Client: The target is a bacterial RNA polymerase sigma-70 region 4 domain-containing protein.

Target sequence: MIAWRYIDKPAATIAAIKDYNSMRNVINITPQEIKELYDRMISPRTAKITGLPRVWNPRSGEEALAESLDKLDVLQERYRQAIEYMGWFEPAWGALTDEEQHILREFYMTGNQRSGAASRLQCELNYSERQIERLRSKALSRLSLMLFGK

Starting binder: SREERGREVIRRVQRHLEEAGQEAYDLIEEHGLFGNPSVLPELFEFLRNQLAILLRVLKNPDEYTDEDIEEVRREILRNLAALKAEIARAQ

Backbone model:
């Protein structure tokens, strides 16, 4: 609650857009990472000593499992945060028009290709540079209102 | 020997854990539920409980009788059944 008052809303909105692909990736890959961790810990007869102890040294087994439980907690929290992010971000993003989404995607979701976004959009949409900047600014304002209430 | 018994117990318990874990993942994947926020906490709780079983067995595996191993197997399956029930509610 108090955090929303002191947020630079345009910068926070841009940061949220830039996080989308990373959060989607977390959701897509984390279940497999957790399965791999589990399988390594419970696999009988693995030639890989992947933190599962030898039978006759139970103290090292406890230490290996504790480390794996810690890693499980980290992966769980990362996944939980990504799911929570999507529940917050996707409804707001979905309320934008297709054009608004396209413009913001080109500016903030193309990684190393951002510097060319205005030129690509000018050519694609047959708009001036000024028009593209106005549309981008308006789309950010609409998204910021839906994400942060202002 | 005690060492041989301990290794046999661990092997049998690991097999049960592997089978239950694979079944859980197959079920969630089949229904497309990995992105479901109601399923997430239940899957993590299931996996945590299963690893806790292995940790308990590792402390003194040579002390487990065949009856003890069967009781562990039932516990593993109860955890799986609880997860399945939560998956069913999410649908």

Consultant: Every structure and binding outcome here comes from prediction, not measurement.

Client: The first mutant combines p.Arg48Val and p.Leu58Met. Binder Arg48 forms a salt bridge with target Asp73 and hydrogen-bonds to Gln76, while binder Leu58 rests on target Leu65. What happens?

Consultant: The pair is predicted to diminish binding. No reliable pose emerges, so contacts cannot explain the loss or separate the replacements. The starting binder remains the parent sequence, the best so far.

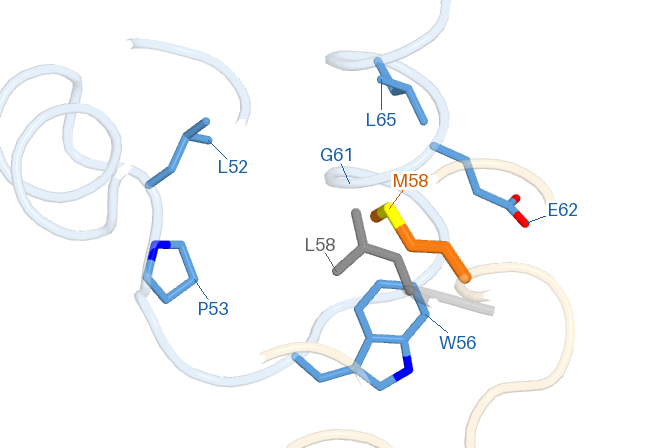
Binder p.Leu58Met near target Trp56, Gly61 and Leu65, with the old side chain gray, the new one orange and target residues blue. Only one of the repeated predictions is pictured each time, with dashes for its possible hydrogen bonds; only those that persist from model to model count as bonds in the text.

Client: What about p.Arg7Trp with p.Phe34Trp? Binder Arg7 grazes target Trp56, and Phe34, in the binder's loop, meets target Pro31.

Consultant: This mutant is computed to be favorable and becomes the parent sequence. Trp7 settles against target Trp56, and Trp34 spans target Pro31 and Lys35. The broad rings probably bury more surface, though neither earns individual credit.

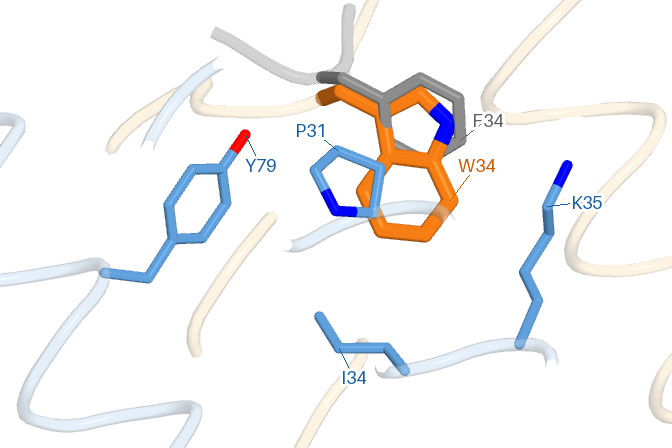
Binder p.Phe34Trp beside target Pro31 and Lys35.

Client: And p.Trp34Asn with p.Phe44Tyr? Trp34 covers target Pro31 and Lys35; Phe44, on binder helix 2, contacts target Ile34, Leu72, Leu75 and Gln76.

Consultant: Together they are computed to be unfavorable. Asn34 makes no lasting contact, while Tyr44 hydrogen-bonds to target Asp73 but leaves Ile34 and Leu75. Lost nonpolar packing at either site could be responsible.

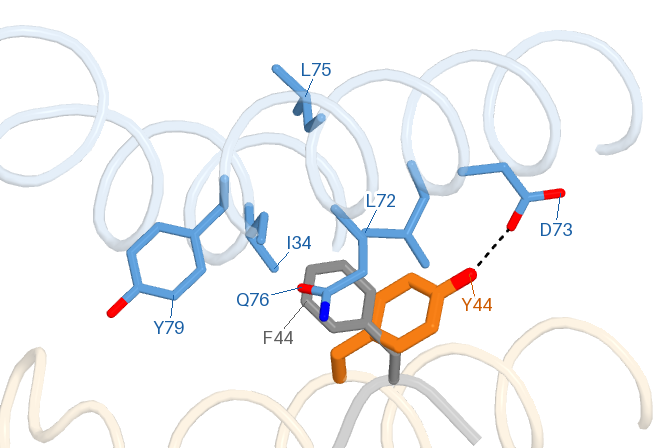
Binder p.Phe44Tyr among target Ile34, Leu72, Asp73 and Gln76.

Client: Gln14, on binder helix 1, lies against target Ile42 and Pro44. How does p.Gln14Ile fare?

Consultant: Predicted binding is about the same, so Gln14 stays. Isoleucine keeps target Ile42 but loses Pro44, and its extra hydrophobicity seems to buy little.

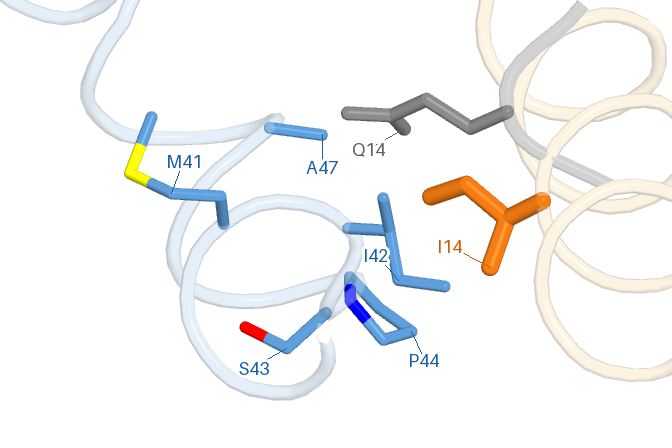
Binder p.Gln14Ile near target Ile42 and Pro44.

Client: What does p.Leu47Lys do? This helix 2 leucine touches target Tyr38 and Leu72.

Consultant: It is predicted to diminish binding. The binder shifts, with Lys47 hydrogen-bonding to the backbone of target Tyr38 and Met41, and helix 1 loses contacts with target Tyr38, Ile42 and Pro44. A charge probably fits poorly in the original hydrophobic site.

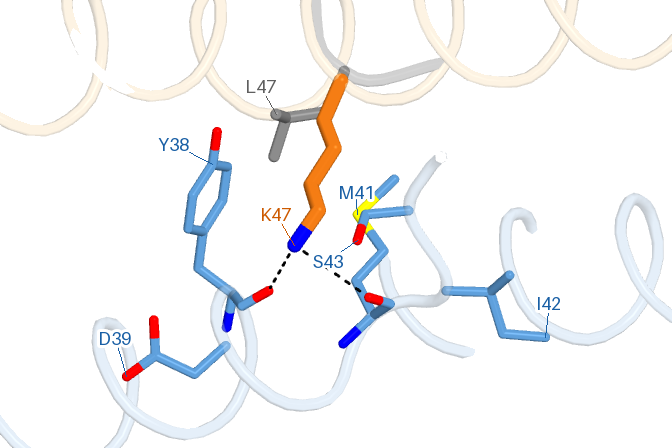
Binder p.Leu47Lys near target Tyr38, Met41 and Ser43, with the old binder overlaid on the new pose.

Client: And p.Glu30Arg, at a helix 1 position with no stable target contact?

Consultant: The charge reversal is computed to be neutral and is not kept. Arg30 also fails to engage the target, which likely explains the indifference.

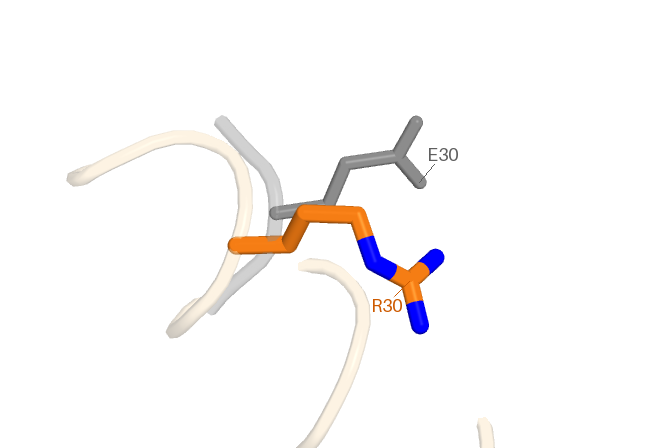
Binder p.Glu30Arg, with no target residue close enough to draw.

Client: Binder Leu47 still sits against target Tyr38 and Leu72. What about p.Leu47Val?

Consultant: Valine is predicted to boost binding and joins the parent sequence. It keeps both contacts and adds target Ile34. Binder Leu40 gains target Thr30, Pro31 and Ile34, although binder Gln14 loses packing. A shorter, branched side chain may let helix 2 seat more snugly.

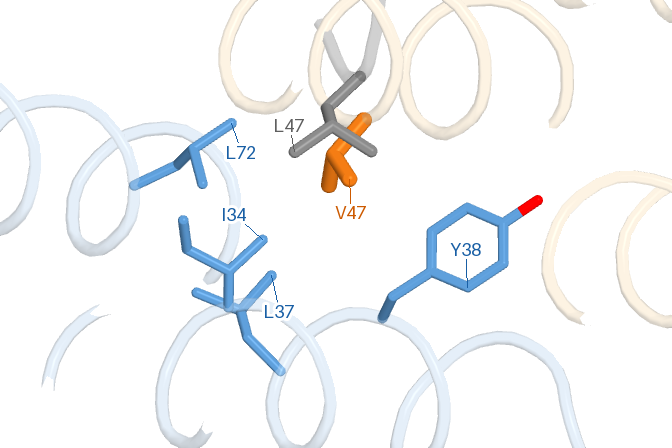
Binder p.Leu47Val among target Ile34, Tyr38 and Leu72.

Client: Gly21, on binder helix 1, only brushes target Tyr38. What follows from p.Gly21Asp?

Consultant: This replacement is computed to be strongly unfavorable. Asp21 contacts and hydrogen-bonds to target Tyr38, but that tyrosine's bond to the backbone of binder Leu17 disappears. Glycine probably leaves room that the tyrosine needs.

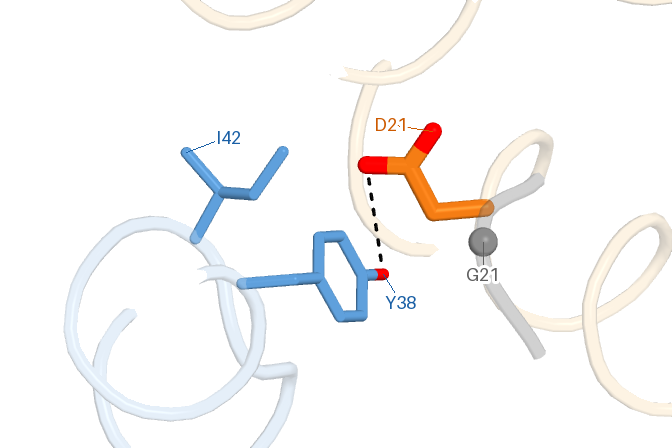
Binder p.Gly21Asp beside target Tyr38 and Ile42.

Client: How about p.Glu18Arg with p.Pro41Met? On helix 1, Glu18 skims target Tyr38, Ile42, Ser43 and Pro44; on helix 2, Pro41 scarcely reaches target Gln76.

Consultant: The combination is predicted to boost binding, and both replacements enter the parent sequence. Arg18 lies against target Ile42 and hydrogen-bonds to its backbone, while binder Met41 meets target Gln76 and Tyr79. Longer side chains plausibly close gaps, but their separate contributions are unknown.

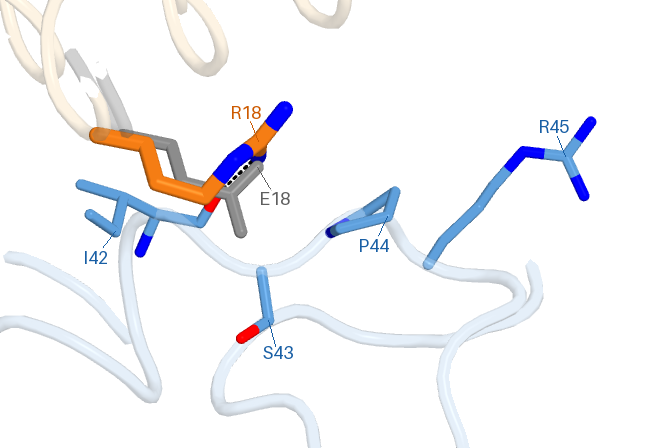
Binder p.Glu18Arg near target Ile42, Ser43 and Pro44.

Client: Consider p.Arg48Gln with p.Lys59Thr, both on helix 2. Arg48 touches target Leu72, pairs with Asp73 and bonds to Gln76; Lys59 grazes target Glu62.

Consultant: Predicted binding hardly moves, and the parent sequence stands. Gln48 keeps target Leu72 and hydrogen-bonds to Asp73 and Gln76, while Thr59 bonds to target Glu62. These neutral groups may compensate for the salt bridge.

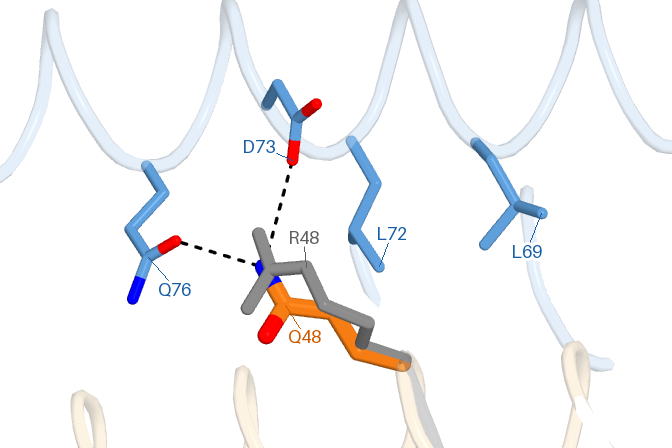
Binder p.Arg48Gln near target Leu72, Asp73 and Gln76.

Client: Does p.Leu40Met matter? This helix 2 leucine contacts target Pro31 and Tyr79.

Consultant: It is computed to be neutral, so leucine stays. Methionine retains both partners and adds target Thr30, suggesting that either nonpolar chain serves.

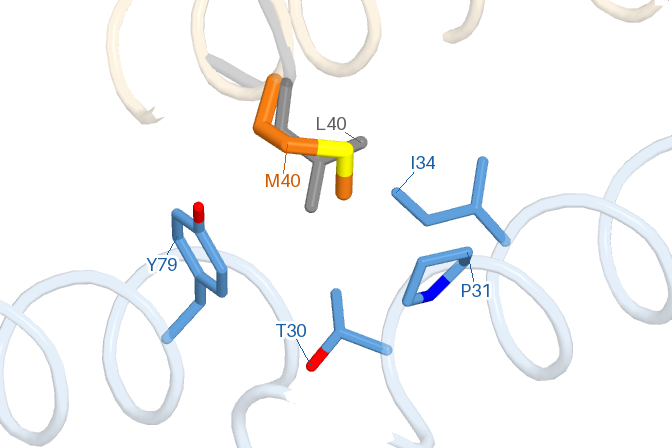
Binder p.Leu40Met among target Thr30, Pro31 and Tyr79.

Client: And p.Gln50Ala, where the helix 2 glutamine leans on target Tyr38?

Consultant: No real change in binding is predicted, and the parent sequence holds. Alanine still touches target Tyr38, so the amide appears dispensable.

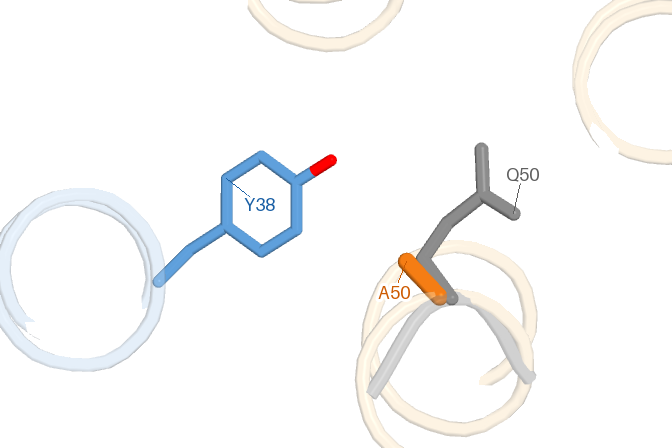
Binder p.Gln50Ala beside target Tyr38.

Client: Binder Phe44 now contacts target Thr30, Ile34, Leu72, Leu75, Gln76 and Tyr79. What does p.Phe44Asn do?

Consultant: It is predicted to diminish binding sharply. Asn44 gains a hydrogen bond to target Gln76 but loses Thr30, Leu75 and Tyr79. A small polar group probably cannot fill this largely hydrophobic pocket.

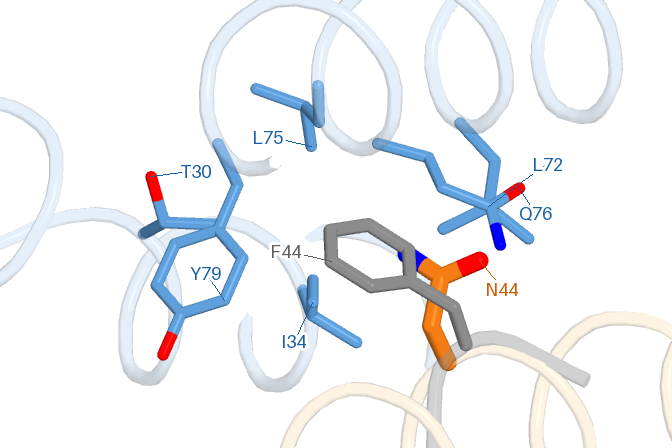
Binder p.Phe44Asn among target Ile34, Leu75, Gln76 and Tyr79.

Client: What about p.Arg48Asn with p.Leu51Trp? Arg48 engages target Leu72, Asp73 and Gln76; Leu51, a helical turn along, contacts target Tyr38, Met41, Leu65 and Leu69.

Consultant: This mutant is computed to be unfavorable. Asn48 loses the polar links, and Trp51 gives up target Tyr38 and Leu65 while gaining Ser68. Binder Trp7 and Ile10 also leave target Trp56. The large ring may fit poorly, though either replacement could contribute.

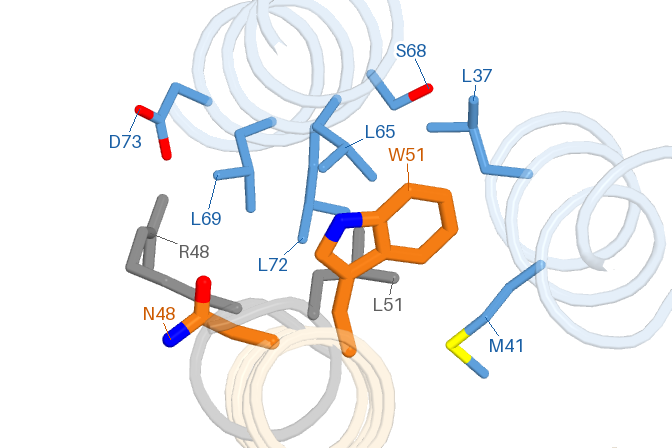
Binder p.Leu51Trp and p.Arg48Asn near target Met41, Ser68, Leu69 and Asp73.

Client: And p.Tyr25Ala with p.Leu43Tyr? Tyr25, on helix 1, rests on target Lys35 and hydrogen-bonds to Asp39; Leu43, on helix 2, touches target Ile34.

Consultant: Computed binding is roughly level, so neither is kept. Ala25 hardly reaches target Lys35, while Tyr43 covers both target Ile34 and Lys35. One ring may make up for the other.

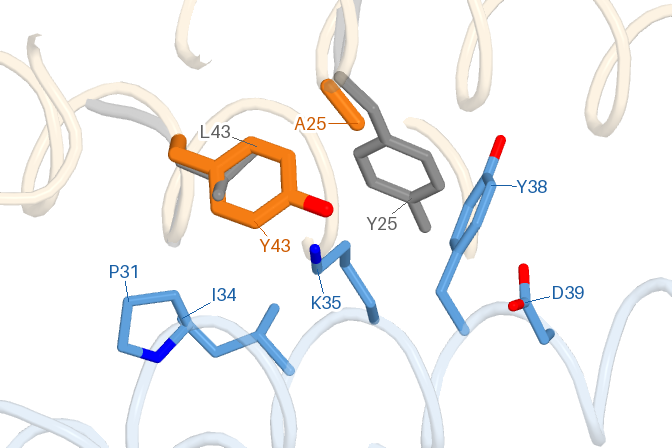
Binder p.Leu43Tyr and p.Tyr25Ala near target Ile34, Lys35 and Asp39.

Client: How do p.Arg48Phe and p.Leu55Tyr fare? Arg48 has its links to target Leu72, Asp73 and Gln76; Leu55, also on helix 2, meets target Glu62 and Leu65.

Consultant: They are computed to be neutral and are not retained. Phe48 keeps only target Leu72, and Tyr55 preserves the leucine's partners. The salt bridge seems inessential, at least in this pairing.

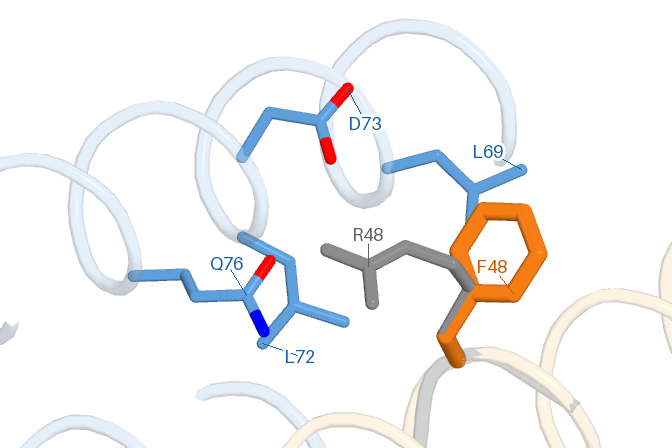
Binder p.Arg48Phe near target Leu72, Asp73 and Gln76.

Client: What of p.Gln14Ala with p.Gln22Glu, on helix 1? Gln14 touches target Ile42 and bonds to the backbone of target Met41 and Ser43; Gln22 has no consistent partner.

Consultant: Predicted binding is essentially unchanged, as is the parent sequence. Ala14 just brushes target Ile42, and Glu22 stays unengaged. New bonds from binder Tyr25 to the target backbone may offset those lost by binder positions 14, 18 and 25.

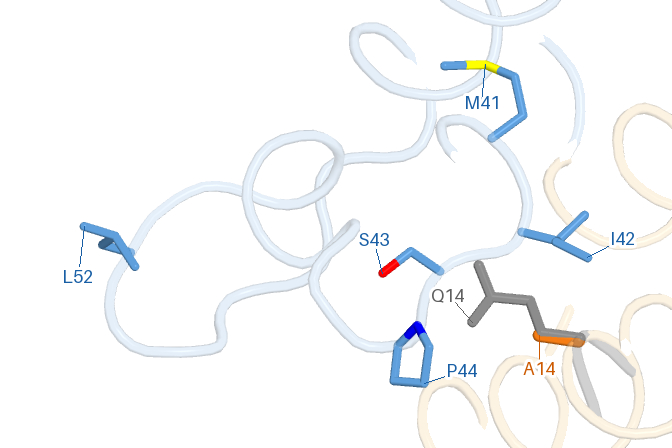
Binder p.Gln14Ala near target Met41, Ile42 and Ser43.

Client: Which design ranks highest overall?

Consultant: The one carrying p.Arg7Trp, p.Glu18Arg, p.Phe34Trp, p.Pro41Met and p.Leu47Val. Together these are predicted to boost binding greatly over the start, with a confidently modelled interface.

Its sequence: SREERGWEVIRRVQRHLREAGQEAYDLIEEHGLWGNPSVLMELFEFVRNQLAILLRVLKNPDEYTDEDIEEVRREILRNLAALKAEIARAQ

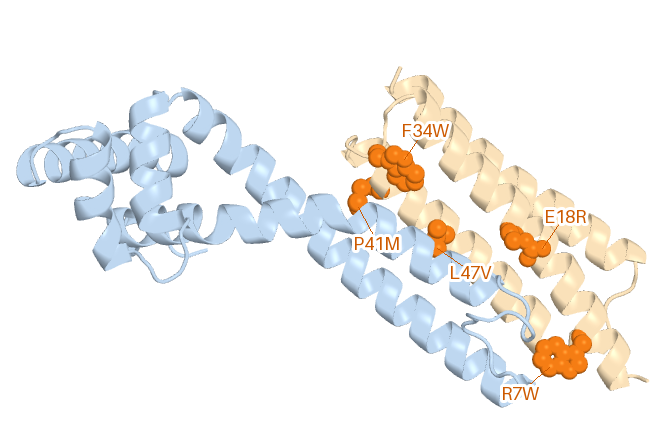
The final complex, with the target pale blue, the binder pale orange and side chains that differ from the start as orange spheres.

Client: What does this target want from a binder?

Consultant: The predictions favor a nonpolar face on binder helix 2: phenylalanine at 44, compact valine at 47 and probably leucine at 51, covering target Ile34, Tyr38, Leu69 and Leu72. On helix 1, they prefer glycine to aspartate at 21, beside target Tyr38.

Around that core, they favor tryptophans at binder positions 7 and 34, and arginine at 18 with methionine at 41, each supported only as a pair. Binder positions 14, 30, 40 and 50 tolerate the replacements tried, and 48 need not always be charged.

They argue against a positive charge at 47, a small polar residue at 44 and, less certainly, extra bulk at 51. New hydrogen bonds do not appear to repay disrupted packing in this core.